Designing a nanobody against a Helicobacter RelE/ParE family toxin

The target is a type II toxin-antitoxin system RelE/ParE family toxin from Helicobacter.

Target sequence: MQLEIQAPAFKEIQKDFDRKTQEQIIEKLAYFAQNYESIIQTKNVEKLQNSDVYKYRLSLDIRAIFITYYEYENGIIVILSVTSRQNAYKSTKMQKYENLANDFLKSHKTPKKEIK

Starting nanobody, numbered sequentially along its chain: DVQLVESGGGLVNPGGSLRLSCAASGRPVSRLTMGWFRQAPGKEREFVVAILTGGETWDAVSLEGRFTISRDNAKNTVYLQINSLRPEDTAVYYCASGGPLNSGLFKKPSGYAYWGQGTLVTVSS

This is the structural model for those sequences.
Amino acid sequence: MQLEIQAPAFKEIQKDFDRKTQEQIIEKLAYFAQNYESIIQTKNVEKLQNSDVYKYRLSLDIRAIFITYYEYENGIIVILSVTSRQNAYKSTKMQKYENLANDFLKSHKTPKKEIK
Amino acid sequence: DVQLVESGGGLVNPGGSLRLSCAASGRPVSRLTMGWFRQAPGKEREFVVAILTGGETWDAVSLEGRFTISRDNAKNTVYLQINSLRPEDTAVYYCASGGPLNSGLFKKPSGYAYWGQGTLVTVSS
């Protein structure tokens, strides 16, 4: 799987965590994308409520909130947010995650001209 | 295809400052992960700093904040500001371009598909 860390998620990583933890988060997200098929079969990945939004357990206290997007044969893990376990379970966050997901989808459905 | 041309290298005194430029063509730098790497004689190419598609920047911790990346989308150009230069900063500096995704590989040469030919920075000892 390819990986896209969206700007809001990247800003959360830099703002909310110390530099050592930031380095670990980036490394674990890259590992997740490289090992997606095996990791999604574990307890570390769960669907959030009645949505297409998922959470991935980066550590005991840290969750990545993501969707998957397929363009032709290529799949992309889209990281919407990286936040505490407690915040990841809040129902008040679901609209935020859906808005972030929709923003990504809008930017990737725009047609491209391939005329040289 | 993205073409990258670095400039601005040269001889500088310790404690000085230098700004390197990377002129890009083929694709807008605002839609690419862009990075600076360096290679000293006899050493492996090392990560210096990157700017992601959203404008977020990430520098190498070992460089102690002395290296700053910026971009000018109108000129399709990326810059590297180097402050408090040390003799250990002597290296060939490379501009690199990744794809449109912020893949988490921005600290590694393998995360970049296009490279400039490099510009030499020499810090007198």

Every structure and outcome here is a model's prediction, plausible but not measured.

1. Q: What happens on changing the binder's tryptophan 58 to arginine, in CDR2? A: Predicted affinity falls sharply, and the starting nanobody remains the working design. Trp58 lies against the target's Phe10, Gln14, Arg19, Gln22, Glu23 and Ile26 and hydrogen-bonds to Glu23. The candidate has no reliable pose, but a flexible, charged chain probably cannot replace that broad ring.

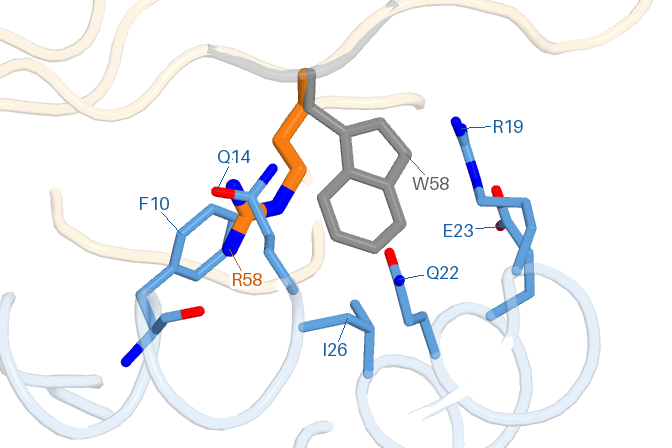
Tryptophan 58 to arginine, overlaid on the earlier pose, with the old side chain gray, the new one orange and target residues, including Phe10 and Glu23, blue. Throughout, dashed lines are the polar contacts of just the one model drawn; the text counts only contacts that most of the models share.

2. Q: What about tryptophan 58 to tyrosine, with asparagine 102 to lysine and leucine 105 to isoleucine in CDR3? A: Predicted affinity falls steeply, leaving no dependable pose. Tyrosine offers a smaller ring, while Asn102 normally hydrogen-bonds to the target's strand at Glu4 and Ile5. Leu105 only grazes target Ala30. No one replacement can be blamed.

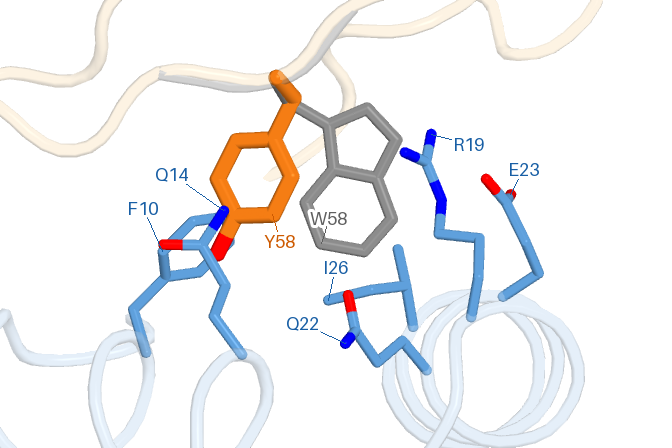
Tryptophan 58 to tyrosine, overlaid on the earlier pose near target Phe10, Glu23 and Ile26.

3. Q: Suppose we change glutamate 56 to aspartate, aspartate 59 to tyrosine and phenylalanine 106 to leucine? A: The fall in predicted affinity is large. Glu56 and Asp59 form salt bridges with the target's Lys11 and Arg19, and Phe106 rests on its Phe10 and Ile26. Shortening one acid, removing another and losing a ring could each contribute, though the new arrangement is uncertain.

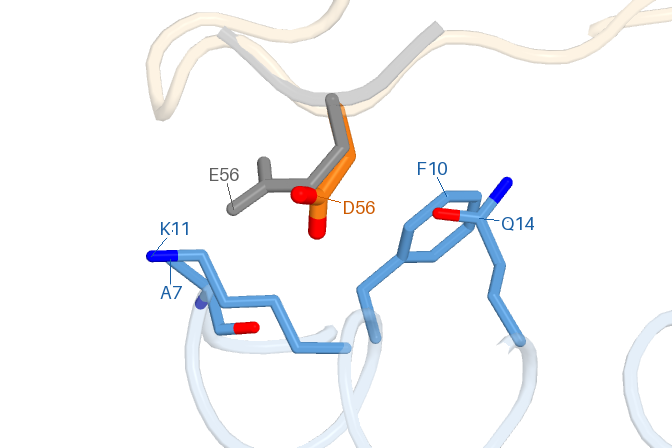
Glutamate 56 to aspartate, overlaid on the earlier pose near target Phe10 and Lys11.

4. Q: How does CDR2 take glycine 54 to alanine, tryptophan 58 to lysine and aspartate 59 to glutamine? A: Predicted affinity falls a long way, with no trustworthy pose. Gly54 merely brushes target Ala7. The likelier costs are the lost tryptophan ring and the lost negative charge opposite target Arg19.

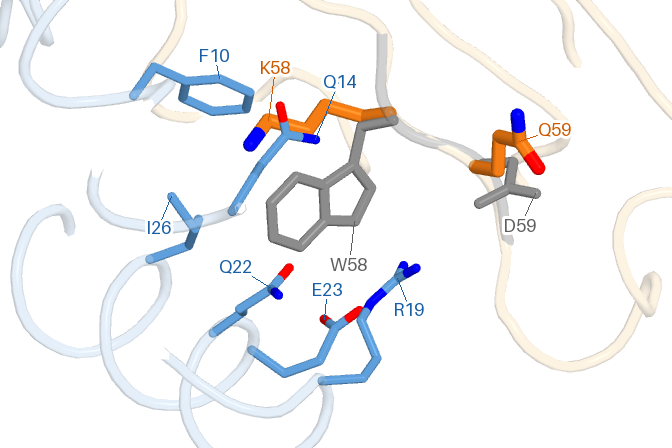
Tryptophan 58 to lysine and aspartate 59 to glutamine, overlaid on the earlier pose near target Arg19 and Glu23.

5. Q: What does leucine 101 to tyrosine do in CDR3? A: Predicted affinity rises, and this becomes the working design. Leucine touches the target's Gln2, Glu4 and Ile76. Tyrosine gives up Glu4, reaches target Phe104 and His108, and hydrogen-bonds to Glu71 and His108. Nearby, binder Asn102 loses a backbone bond to Ile5, while Ser103 gains hydrogen bonds to target Leu3, Glu4 and Ile5. Wider coverage and a reseated loop may both help.

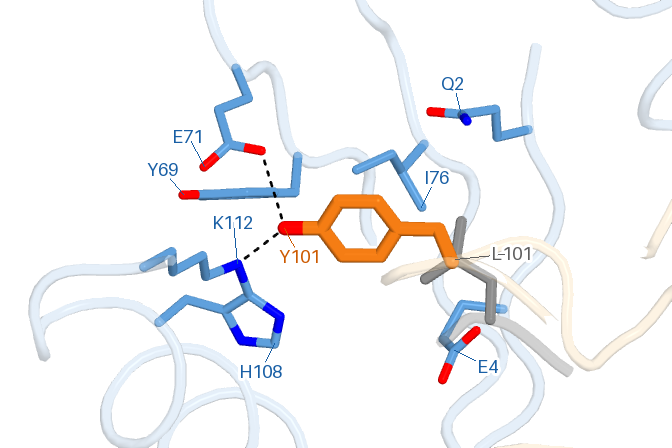
Leucine 101 to tyrosine, with target Glu71, Ile76 and His108.

6. Q: Now consider leucine 52 to tyrosine in CDR2, with asparagine 102 to histidine and glycine 104 to glutamate. What follows? A: Predicted affinity falls heavily, and no pose is convincing. Leu52 sits on target Phe10, while Asn102 and Gly104 hydrogen-bond to the backbone of target Leu3. All three replacements add bulk, so crowding is a reasonable guess.

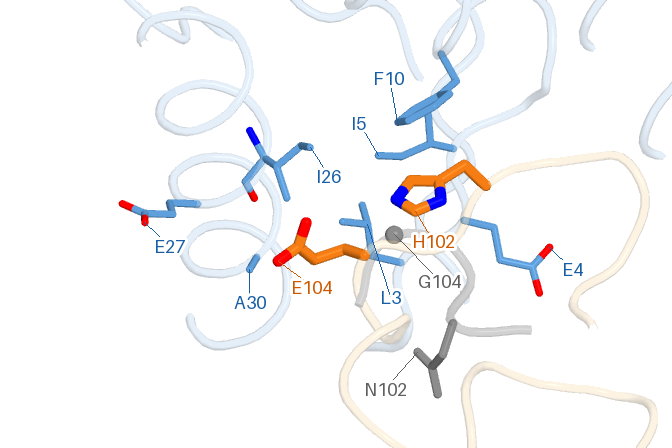
Glycine 104 to glutamate and asparagine 102 to histidine, with target Leu3, Glu4 and Ile5.

7. Q: What comes of glutamate 56 to arginine, threonine 57 to valine and tyrosine 101 to glutamate? A: Predicted affinity falls far, and the model cannot place the nanobody reliably. Arginine would bring positive charge toward target Lys11, and glutamate negative charge toward target Glu71, so repulsion is plausible. Thr57 bonds to target Gln14 through its backbone, which valine could in principle preserve.

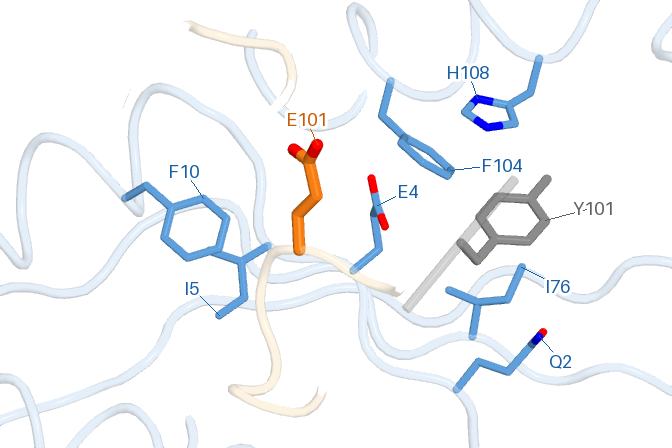
Tyrosine 101 to glutamate, overlaid on the earlier pose near target Ile76, Phe104 and His108.

8. Q: How does lysine 107 to arginine fare in CDR3? A: Predicted affinity falls, so lysine stays. Arginine keeps the salt bridge to target Glu23 and adds contact with Ile26, and binder Trp58 gains some packing. However, Tyr101 leaves target Gln2, and Ser103 loses hydrogen bonds to Glu4 and Ile5. Losses along the strand seem to outweigh the local gain.

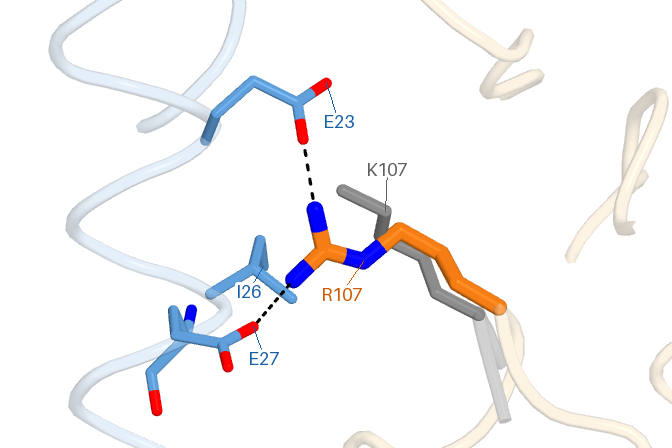
Lysine 107 to arginine, with target Glu23, Ile26 and Glu27.

9. Q: What if we change proline 28 to threonine in CDR1, glutamate 56 to tyrosine and lysine 108 to tryptophan? A: Predicted affinity rises, and all three are carried forward. Tyr56 adds target Ala7 to glutamate's contacts with Phe10 and Lys11. Lys108 has no steady partner, whereas Trp108 lies on the target's helix at Ile26, Glu27 and Ala30. Binder Lys107 also gains a salt bridge to Glu27. Position 28 stays clear of the target. The added aromatic packing probably helps, but credit cannot be divided.

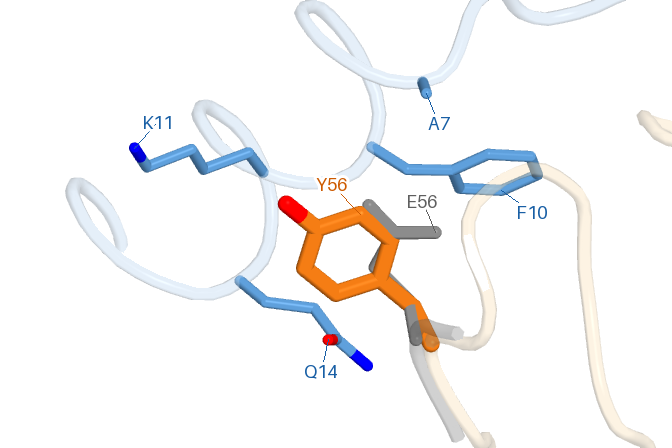
Glutamate 56 to tyrosine, with target Ala7, Phe10 and Lys11.

10. Q: Where do glycine 98 to valine, tyrosine 101 to leucine and glycine 111 to alanine take CDR3? A: Predicted affinity rises, giving a new working design. Leu101 lacks tyrosine's hydrogen bond to target Glu71, but retains Ile76, Phe104 and His108, adds Glu4 and Tyr69, and bonds to Gln2 through its backbone. Positions 98 and 111 make no steady target contact, though replacing glycines may stiffen the loop. This combination does not show that leucine alone beats tyrosine.

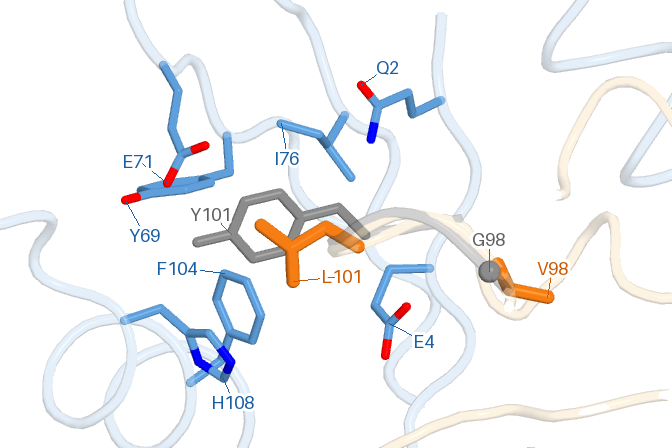
Tyrosine 101 to leucine and glycine 98 to valine, with target Tyr69, Ile76 and Phe104.

11. Q: Next come leucine 101 to histidine, glycine 104 to valine and leucine 105 to isoleucine. With what result? A: A steep fall in predicted affinity, with no settled pose. Histidine is more polar than the leucine covering target Ile76. The branched valine and isoleucine might distort the loop where Gly104 bonds to target Leu3 and Leu105 rests on Leu3 and Ala30.

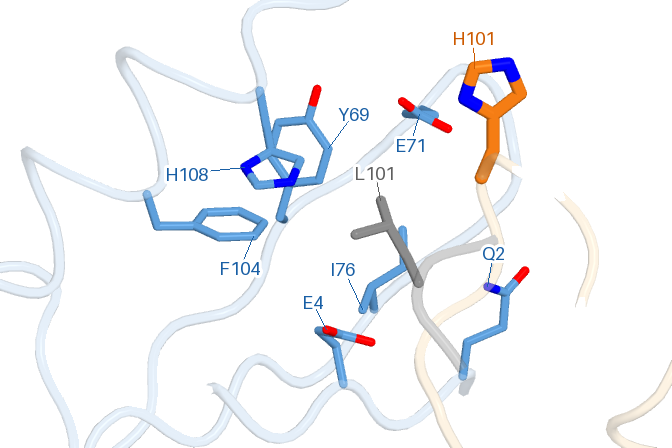
Leucine 101 to histidine, overlaid on the earlier pose near target Tyr69, Ile76 and Phe104.

12. Q: And glycine 104 to lysine alone? A: Predicted affinity falls sharply, and the pose becomes unreliable. Gly104 pairs backbone to backbone with target Leu3. Lysine has the same bonding groups in its backbone, so the spot probably lacks room for a side chain or needs a conformation that favors glycine.

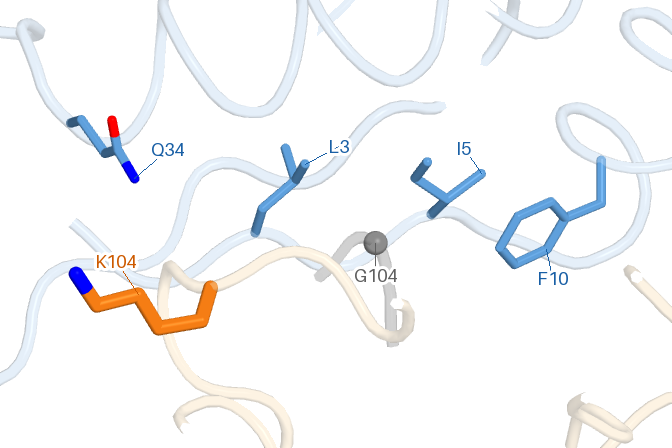
Glycine 104 to lysine, overlaid on the earlier pose near target Leu3, Ile5 and Phe10.

13. Q: What of tryptophan 58 to histidine, glycine 104 to tyrosine and leucine 105 to glycine? A: Predicted affinity falls greatly, with no credible pose. Histidine would cover less than Trp58, which now spans the target's Ile13, Gln14, Gln22, Glu23 and Ile26. The candidate also adds bulk at 104 and removes the side chain resting on target Leu3 and Ala30. Any of these could matter.

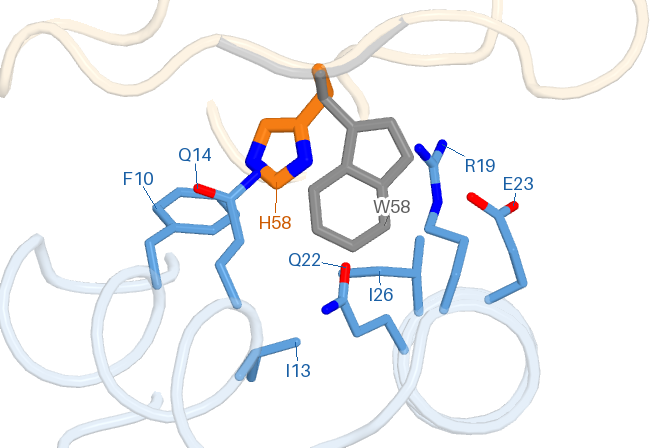
Tryptophan 58 to histidine, overlaid on the earlier pose near target Ile13, Glu23 and Ile26.

14. Q: How about glycine 104 to tryptophan by itself? A: The fall in predicted affinity is large, and placement is again uncertain. An aromatic ring and a charged chain each cost heavily here, suggesting that pairing with target Leu3 depends on glycine's small size or flexibility.

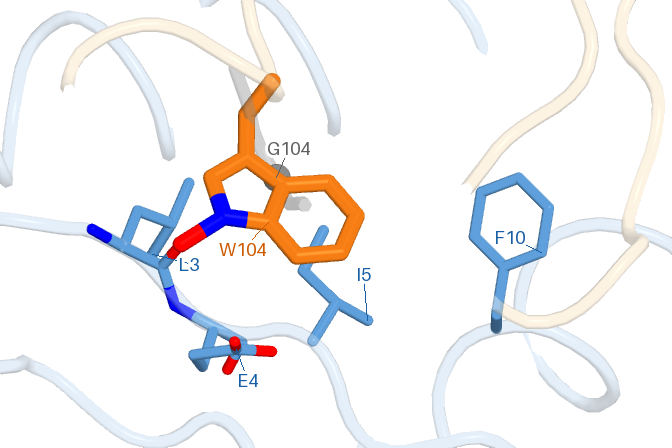
Glycine 104 to tryptophan, with target Leu3, Ile5 and Phe10.

15. Q: Suppose we combine aspartate 59 to glutamate, leucine 101 to aspartate and phenylalanine 106 to tryptophan? A: Predicted affinity falls steeply, without a dependable pose. Asp101 would put a charge on a largely nonpolar patch near target Glu4. The other replacements preserve chemistry but add size, which might upset the salt bridge to target Arg19 or the fit against Phe10 and Ile26.

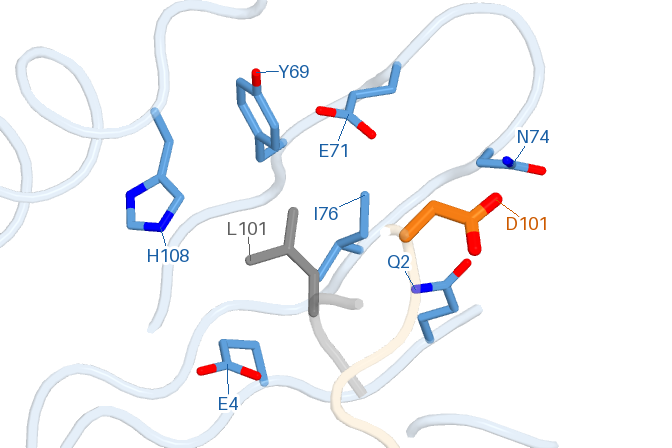
Leucine 101 to aspartate, overlaid on the earlier pose near target Glu4, Glu71 and Ile76.

16. Q: What happens with leucine 52 to valine, leucine 105 to valine and phenylalanine 106 to isoleucine? A: Predicted affinity falls a long way. Val52 still reaches target Phe10, but Val105 only skims Leu3 and Ala30, and Ile106 loses steady contact with Phe10 and Ile26. Binder Thr53 also leaves Ala7 and Phe10, although Tyr56 regains Ala7. The smaller side chains apparently leave this hydrophobic surface underfilled.

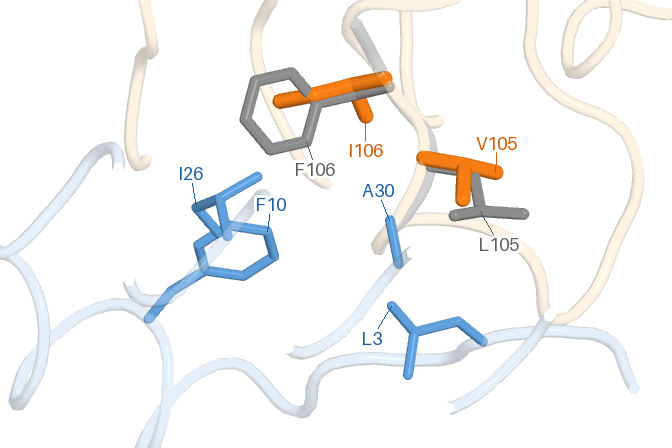
Leucine 105 to valine and phenylalanine 106 to isoleucine, with target Leu3, Phe10, Ile26 and Ala30.

The best design is candidate 10, with predicted affinity far above the start and a confidently modelled interface. It carries Thr28, Tyr56, Val98, Trp108 and Ala111, with leucine restored at 101.

Final sequence: DVQLVESGGGLVNPGGSLRLSCAASGRTVSRLTMGWFRQAPGKEREFVVAILTGGYTWDAVSLEGRFTISRDNAKNTVYLQINSLRPEDTAVYYCASVGPLNSGLFKWPSAYAYWGQGTLVTVSS

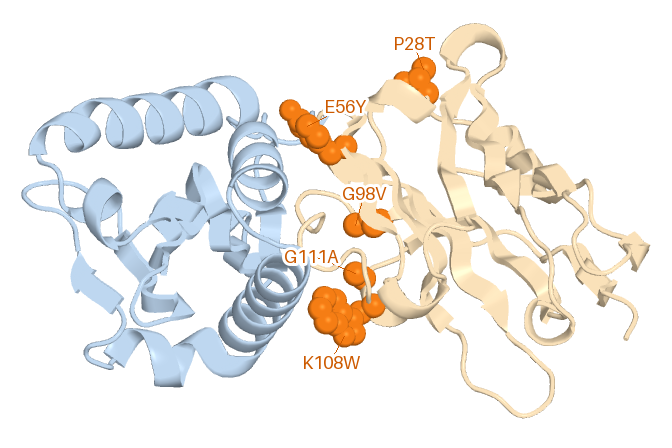
The final complex, with the target pale blue, the binder pale orange and side chains that differ from the start as orange spheres.

What does this target want? On its helices, the predictions favor large hydrophobic binder residues: Trp58 across Ile13 to Ile26, Leu52 and Phe106 on Phe10, Leu105 on Ala30, and probably Tyr56 on Lys11 and Trp108 on Ile26 and Ala30. They favor complementary charges alongside, with binder Asp59 facing Arg19 and Lys107 facing Glu23 and Glu27. Along the target's strand from Gln2 to Ile5, they favor hydrogen bonds from binder residues 100 to 104, with glycine at 104. Binder position 101 suits leucine or tyrosine against target Ile76, Phe104 and His108.

The clearest things to avoid in the binder are a bulky side chain at 104, arginine at 58 and, less severely, arginine at 107. Combined replacements also caution against other substitutes for Trp58, acids at 101, and shrinking Leu105 and Phe106.